Q: The target is a Nudix hydrolase domain-containing protein, and the binder is an antibody Fv.

Target: MQKTESAGGVIINARGEVVVVNQQHDSWSLPKGHIDPGESALEAAKREVAEESGITELEFVRALGSYERYRIGKSGIGEDMSELKEIHMFLFTTDEDTLAPVDPGNPEARWIPIPQVTALLTHPKDREFFESIKDSLK

Starting design: VH: QVQLVQSGAEVKKPGASVKVSCKAFGYTRTGYFIHWVRQAPGQGLEWVGWINMNLGLTNYAQKFQGRVTMTRDTSISTAYMELSRLRSDDTAVYYCARRSGSVNTPSIWGQGTMVTVSS VL: DIQMTQSPSSVSASVGDRVTIACRASESVLDLLNWYQQRPGKAPQLLIYAASNLASGVPSRFSGSGSGTDFTLTINSLQPEDFATYYCQQSYTTPLTFGGGTKLEIK

Computed backbone of the complex, before any changes:
Amino acid sequence: MQKTESAGGVIINARGEVVVVNQQHDSWSLPKGHIDPGESALEAAKREVAEESGITELEFVRALGSYERYRIGKSGIGEDMSELKEIHMFLFTTDEDTLAPVDPGNPEARWIPIPQVTALLTHPKDREFFESIKDSLK
Amino acid sequence: QVQLVQSGAEVKKPGASVKVSCKAFGYTRTGYFIHWVRQAPGQGLEWVGWINMNLGLTNYAQKFQGRVTMTRDTSISTAYMELSRLRSDDTAVYYCARRSGSVNTPSIWGQGTMVTVSS
Amino acid sequence: DIQMTQSPSSVSASVGDRVTIACRASESVLDLLNWYQQRPGKAPQLLIYAASNLASGVPSRFSGSGSGTDFTLTINSLQPEDFATYYCQQSYTTPLTFGGGTKLEIK
Repeated sequence: MQKTESAGGVIINARGEVVVVNQQHDSWSLPKGHIDPGESALEAAKREVAEESGITELEFVRALGSYERYRIGKSGIGEDMSELKEIHMFLFTTDEDTLAPVDPGNPEARWIPIPQVTALLTHPKDREFFESIKDSLK
Repeated sequence: QVQLVQSGAEVKKPGASVKVSCKAFGYTRTGYFIHWVRQAPGQGLEWVGWINMNLGLTNYAQKFQGRVTMTRDTSISTAYMELSRLRSDDTAVYYCARRSGSVNTPSIWGQGTMVTVSS
Repeated sequence: DIQMTQSPSSVSASVGDRVTIACRASESVLDLLNWYQQRPGKAPQLLIYAASNLASGVPSRFSGSGSGTDFTLTINSLQPEDFATYYCQQSYTTPLTFGGGTKLEIK
């Protein structure tokens, strides 16, 4: 089992919606990915958000903490126990509306109203994380 | 180039309220936060809270919760901080500040507004 | 709230000296630690952001280092205009919190 560090974001627009991304066939998550060598967690979060959603005009609000999960299994089902991720999450606001994902691994992004986000997220730990912070997003 | 200009000094009695303004020049985007930071005479810096200029979202330090209200008027690029039920220990210079560029912390500061609370 | 502890509270030094100021956070702030300079009667000015990045227009004699809980501001070859109070500040989470300040006096 290997342990890796990732970073990502919860991005809120003026309508109270959050970006969620589809990594493969119906594998929905918050935008996040591995932290590159020499990159801070916040820098990685901004980069991954831009790659997966196309949102580049981000206003950093605060850290949301970190959580651990195993990588999602093939086809978005189950867990891949060979990799444990520590995921640092950050809250951003944005004025941008247009989603334009450029990462070939994440072909779709959507704005989802905050109350509906948890039900869309594929991984149980992602759902648990979002539930723990969603009321603080107002 | 962005500049923040604050309203003038205020003298208030205990129990009153004060409303300080912070007008932004040279940049009209409204998606940024305006921070409010105060400094009592001879003391350090204390964060009061922030407001997002576009969304109107606010966050206040716990000690000011219930006494501070931050608002904005995007049509004139102005943020406001109102502090109510003033006490003598609210005497301070109140600064507004915001970030610039890729810097994720306040880097542009207003000139400060002295608020004096005395009987 | 994340407590920020600065040391020393004051320091007296000569022009040309190397001065080091320490800042400790009560819990990890990653690299989201900033340094401000405040000259008497003036608003604070950003010196260092994200632990080690010089803000625009800041002379290269200033440098910052550290991550997690322990951070350092260094002034190489102190100049008369460096007479000021220095504050660290974490931007990891709200409430944003400042250190108590370090007053630098030039002999």

How does the antibody sit?

A: All structures and outcomes here are computed, not measured. H: and L: mark the antibody's heavy and light chains, target residues have no prefix, and each chain is numbered sequentially.

The antibody covers the strand from Glu59 to Ala63. H:Trp50 rests against Val61, H:Arg29 pairs with Glu57, and H:Asn52 and H:Asn54 hydrogen-bond to Thr93 and Asp95, respectively. The light chain reaches Leu42 and Phe90.

Q: The first variant changes H:Gly31 to Ser and L:Asp31 to Ser. The glycine grazes Glu59, Thr93 and Asp95; the aspartate grazes Ser40. Would this improve our design?

A: No, it is a large predicted setback, with no reliable binding pose. Such faint contacts don't explain why.

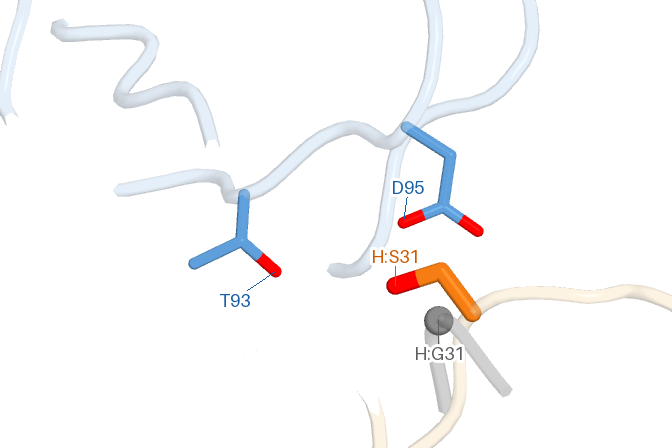
H:Gly31 to Ser, overlaid near Thr93 and Asp95, with the old residue gray, the new orange and the target blue. Throughout, dashed lines are the polar contacts of just the one model drawn; the text counts only contacts that most of the models share.

Q: Take H:Phe33 to Arg, H:Val103 to Thr, L:Thr93 to Ser and L:Thr94 to Leu. The phenylalanine lies against Glu59 and Val61, the valine has no steady contact, and both threonines brush Arg62. Help or hurt?

A: They hurt predicted binding badly, and no convincing pose emerges. A charge beside hydrophobic Val61 may be costly, but the substitutions can't be separated.

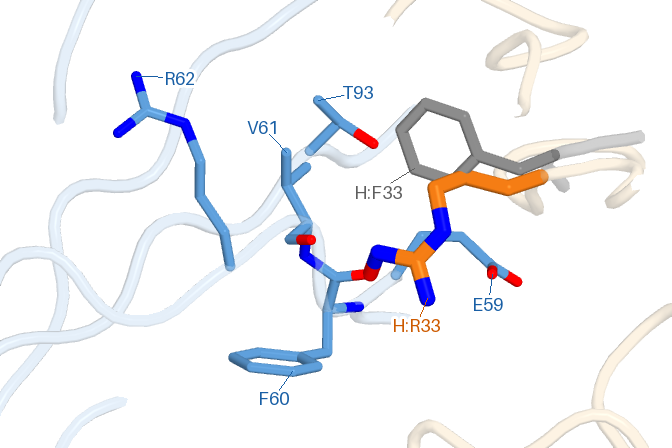
H:Phe33 to Arg, with Glu59, Val61 and Arg62.

Q: Consider H:Trp50 to Phe, H:Leu57 to Gln, L:Tyr92 to Val and L:Thr93 to Tyr. The originals respectively touch Val61, touch Lys138, hold Ala63 through packing and a backbone hydrogen bond, and skim Arg62 and Ala63. Beneficial, detrimental or neutral?

A: Strongly detrimental in the prediction, leaving placement uncertain. Shrinking two aromatics plausibly removes support along the strand.

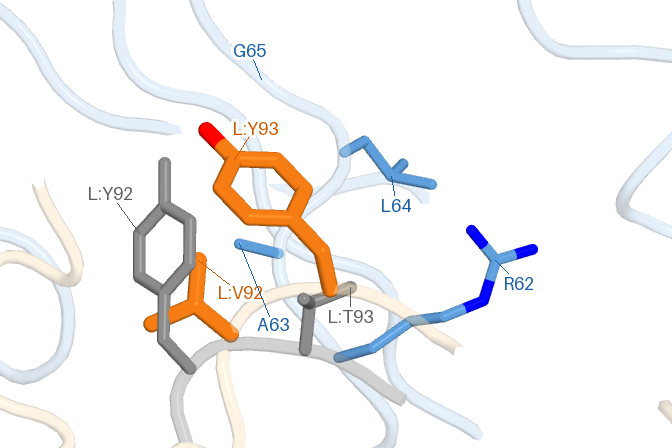
L:Tyr92 to Val and L:Thr93 to Tyr, beside Arg62 and Ala63.

Q: What about H:Phe33 to Ile, against Glu59 and Val61, with L:Thr94 to Gln, at the edge of Arg62? Would switching improve things?

A: Yes, a large predicted improvement, and this becomes the working design. H:Ile33 packs against Glu59 and adds a backbone hydrogen bond to it. L:Gln94 bonds to Val61's backbone and leans on Arg62. The smaller isoleucine may let its loop settle closer, while glutamine reaches farther than threonine; either could drive the gain.

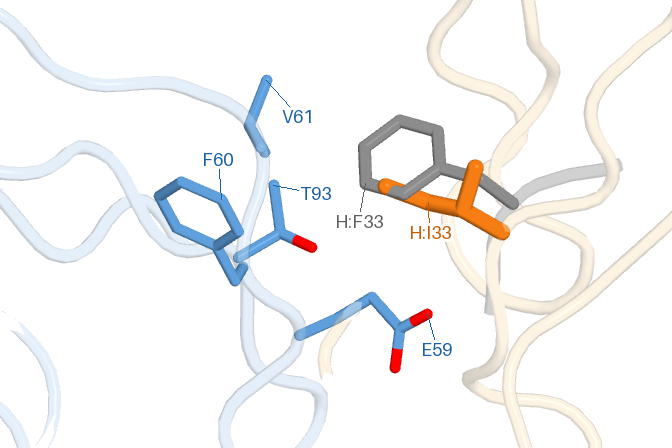
H:Phe33 to Ile, with Glu59, Phe60 and Val61.

Q: H:Gly31 now skims Glu59 and Asp95, and H:Leu57 skims Thr93 and Lys138. Would H:Gly31 to Arg with H:Leu57 to Lys help or hurt?

A: Hurt, severely: the prediction finds no dependable pose. Arginine may not fit where glycine does, and the new lysine may repel Lys138.

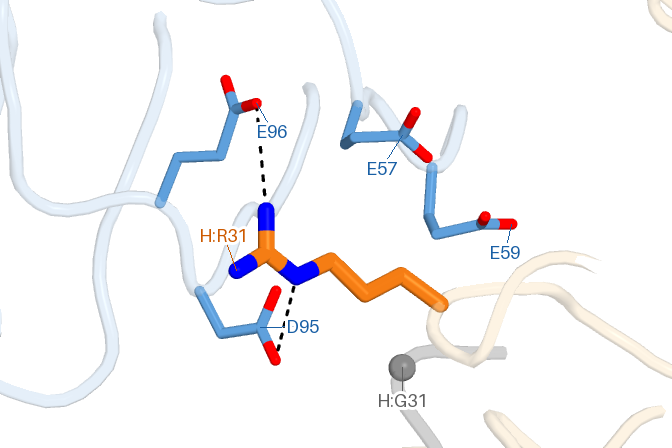
H:Gly31 to Arg, near Glu57, Glu59 and Asp95.

Q: H:Tyr32 grazes Glu59, and L:Leu32 rests on Leu42. How would you label H:Tyr32 to Gln with L:Leu32 to Asn?

A: Highly detrimental to modelled binding, with the pose unresolved. Polar asparagine is probably a poor partner for Leu42.

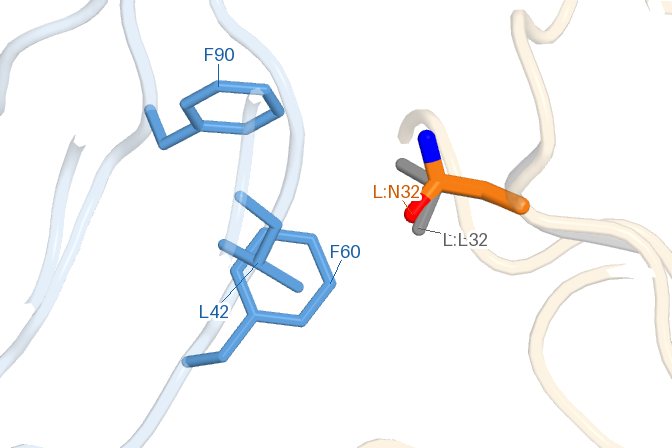
L:Leu32 to Asn, overlaid near Leu42, Phe60 and Phe90.

Q: L:Tyr92 still holds Ala63, while L:Thr93 brushes Arg62 and Ala63. Would L:Tyr92 to Gln with L:Thr93 to Tyr improve the working design?

A: No, a major computed setback, without a trustworthy pose. The backbone bond needs no particular side chain, so the ring's packing may be what is missed, or the added tyrosine may crowd the loop.

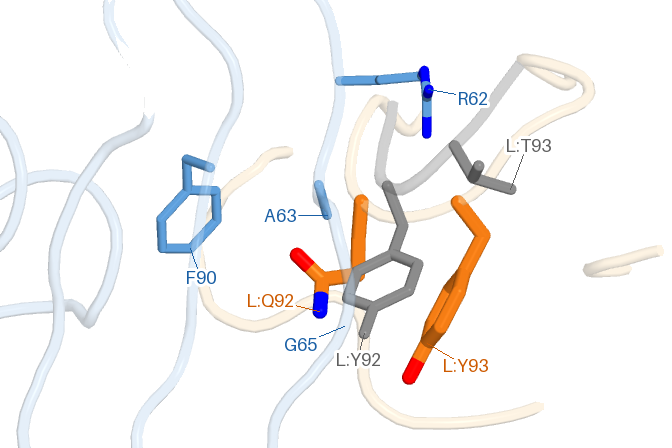
L:Tyr92 to Gln and L:Thr93 to Tyr, with Arg62, Ala63 and Phe90.

Q: H:Leu55 contacts Ala14 and Thr93. H:Asn104 contacts Leu42 and Phe60 and hydrogen-bonds to Lys46. Do H:Leu55 to Val and H:Asn104 to Ile help or hurt?

A: They hurt predicted binding greatly. Valine keeps only Ala14, isoleucine keeps only Leu42, and L:Leu32 loses Leu42. Valine seems too short, and isoleucine's side chain cannot accept lysine's hydrogen bond.

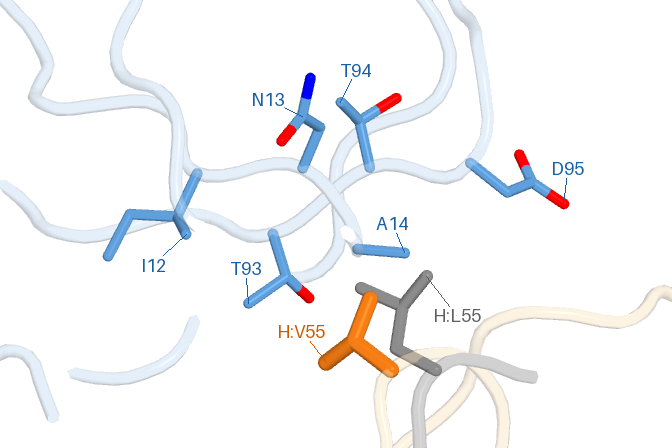
H:Leu55 to Val, with Ala14, Thr93 and Asp95.

Q: H:Ile33 holds Glu59, and L:Gln94 holds Val61 and Arg62. Which label fits H:Ile33 to Lys with L:Gln94 to Ile?

A: Detrimental, by prediction. The antibody adopts a different pose: H:Lys33 bonds to Gly54's backbone and pairs with Glu96, while L:Ile94 meets Leu99 and Ala100. These contacts apparently don't repay losing the original grip.

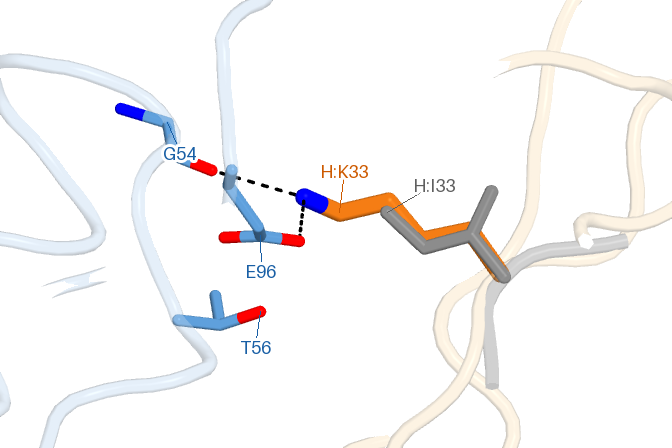
H:Ile33 to Lys, overlaid near Gly54, Thr56 and Glu96.

Q: Suppose we change H:Gly31 to Gln and H:Tyr32 to Arg, both grazing Glu59, plus L:Leu32 to Lys at Leu42 and L:Tyr92 to Val at Ala63. An improvement?

A: No, a steep predicted setback, with no clear placement. Lost light-chain packing may outweigh any attraction to the target's acidic residues.

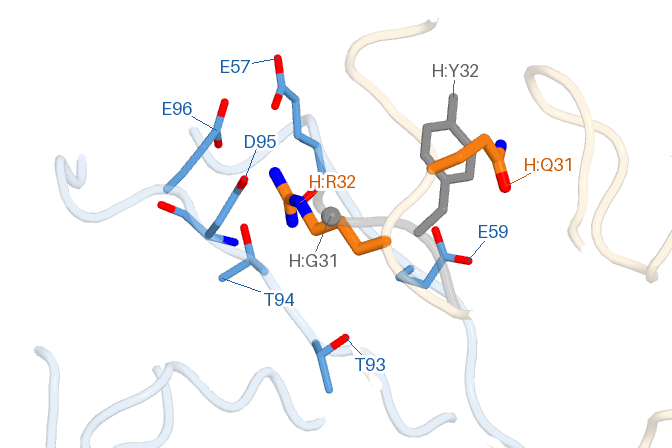
H:Tyr32 to Arg and H:Gly31 to Gln, overlaid near Glu57, Glu59 and Asp95.

Q: Next come H:Arg99 to Gln, H:Gly101 to Arg, L:Val29 to Ile and L:Ser91 to Asn. H:Arg99 pairs with Glu59 and bonds to Leu58's backbone, L:Ser91 brushes Phe60, and the others lack steady contacts. Help or hurt?

A: They help predicted binding, and all four enter the working design. H:Arg101 forms salt bridges with Glu57 and Glu59, lies along Leu58 and makes a backbone hydrogen bond to Lys46. H:Gln99 bonds to Phe60's backbone. H:Leu57 gains packing against Lys138, though H:Ile33 loses its hydrogen bond. The light-chain substitutions add no contacts, so relocating the positive charge is the likeliest explanation.

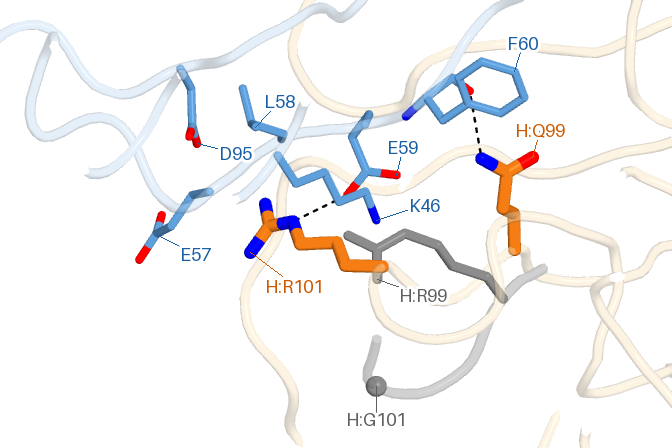
H:Gly101 to Arg and H:Arg99 to Gln, overlaid near Lys46, Glu57, Glu59 and Phe60.

Q: With H:Arg101 bridging those glutamates and L:Leu30 against Phe90, is H:Arg101 to Asn plus L:Leu30 to Phe beneficial, detrimental or neutral?

A: Sharply detrimental, as modelled. Asparagine keeps only the backbone bond to Lys46, and phenylalanine meets His88 instead of Phe90. H:Arg29 picks up Glu59, apparently too little to replace the lost salt bridges and packing.

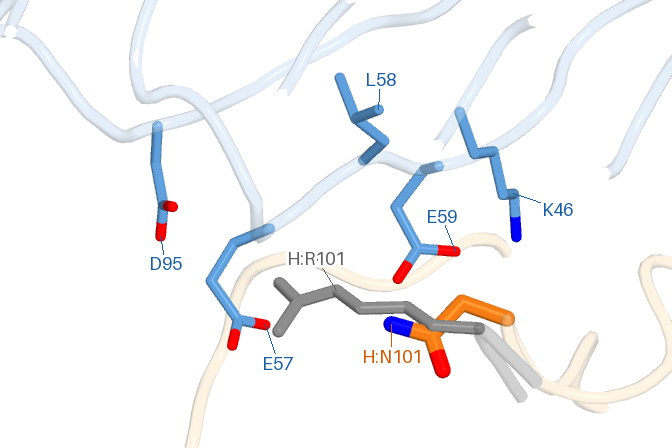
H:Arg101 to Asn, with Lys46, Glu57 and Glu59.

Q: Would H:Arg29 to Ser, H:Ile33 to Tyr, L:Asp31 to Asn and L:Thr93 to Gly improve matters? The originals respectively pair with Glu57, press on Glu59, skim Ser40 and skim Arg62.

A: No, a large setback is predicted, and the pose is uncertain. Losing a salt bridge and restoring a bulky ring near Glu59 could both contribute.

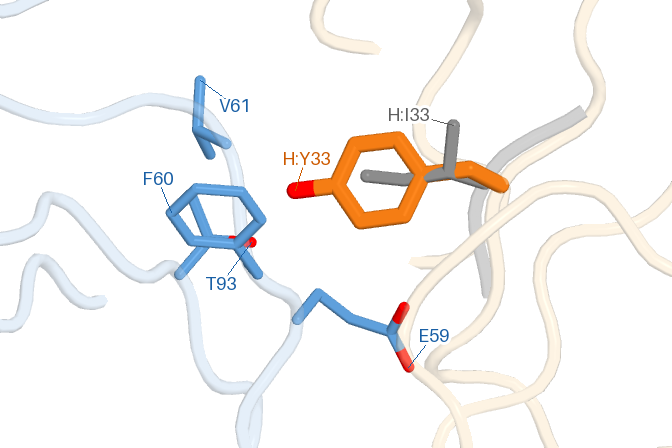
H:Ile33 to Tyr, overlaid near Glu59, Val61 and Thr93.

Q: H:Tyr32 only grazes Glu59, as L:Thr93 does Arg62. Would H:Tyr32 to Ser with L:Thr93 to Ser help or hurt?

A: Help, according to the prediction, and both are kept. H:Ser32 hydrogen-bonds to Glu59 through backbone and side chain, probably because its short reach places the hydroxyl well. L:Ser93 remains peripheral, although it may contribute. L:Gln94 regains packing against Arg62, while H:Leu57 loses Lys138.

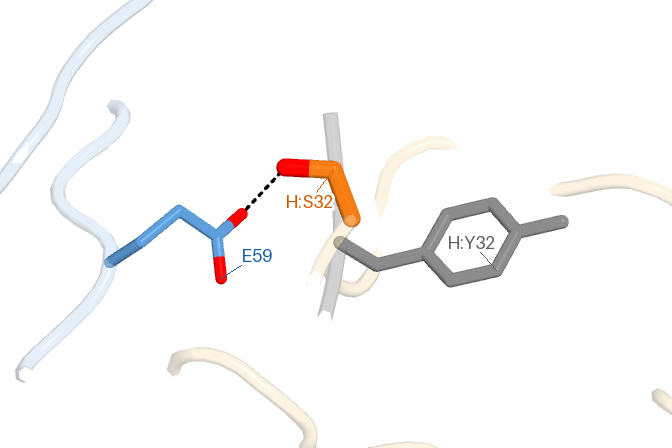
H:Tyr32 to Ser, beside Glu59.

Q: Which design comes out best overall?

A: This last one: VH: QVQLVQSGAEVKKPGASVKVSCKAFGYTRTGSIIHWVRQAPGQGLEWVGWINMNLGLTNYAQKFQGRVTMTRDTSISTAYMELSRLRSDDTAVYYCARQSRSVNTPSIWGQGTMVTVSS VL: DIQMTQSPSSVSASVGDRVTIACRASESILDLLNWYQQRPGKAPQLLIYAASNLASGVPSRFSGSGSGTDFTLTINSLQPEDFATYYCQQNYSQPLTFGGGTKLEIK

It carries H:Ser32, H:Ile33, H:Gln99, H:Arg101, L:Ile29, L:Asn91, L:Ser93 and L:Gln94. Its predicted binding is far better than the starting design's, with a confidently modelled interface.

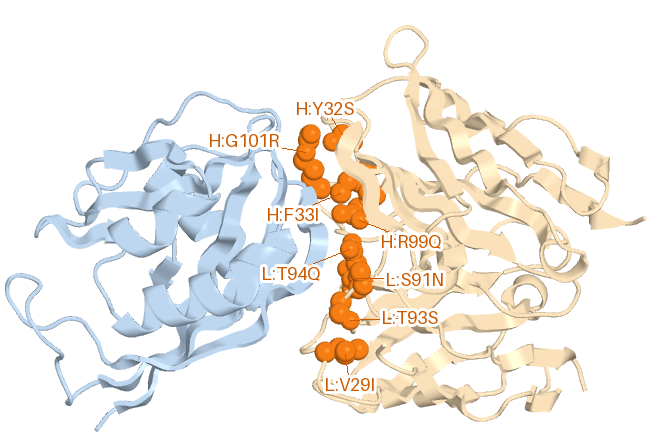
The final complex, with the target pale blue, the binder pale orange and substituted side chains as orange spheres.

Q: What does this target want from a binder?

A: The predictions favor positive charges and hydrogen-bond donors placed around the acidic patch: H:Arg29 at Glu57, and H:Arg101 and H:Ser32 at Glu59, beside a compact, hydrophobic H:Ile33. They favor bonds to the strand's backbone from H:Gln99, L:Gln94 and the main chain of L:Tyr92, with the amides H:Asn52, H:Asn54 and H:Asn104 engaging Thr93, Asp95 and Lys46. Packing comes from the aromatics H:Trp50 and L:Tyr92 and from H:Leu55, L:Leu30 and L:Leu32.

They disfavor replacing H:Gly31, putting rings or positive charges in place of H:Ile33, making L:Leu32 polar, or removing the ring of L:Tyr92 or the charge of H:Arg101. Because every variant combines substitutions, each single-position preference remains an inference.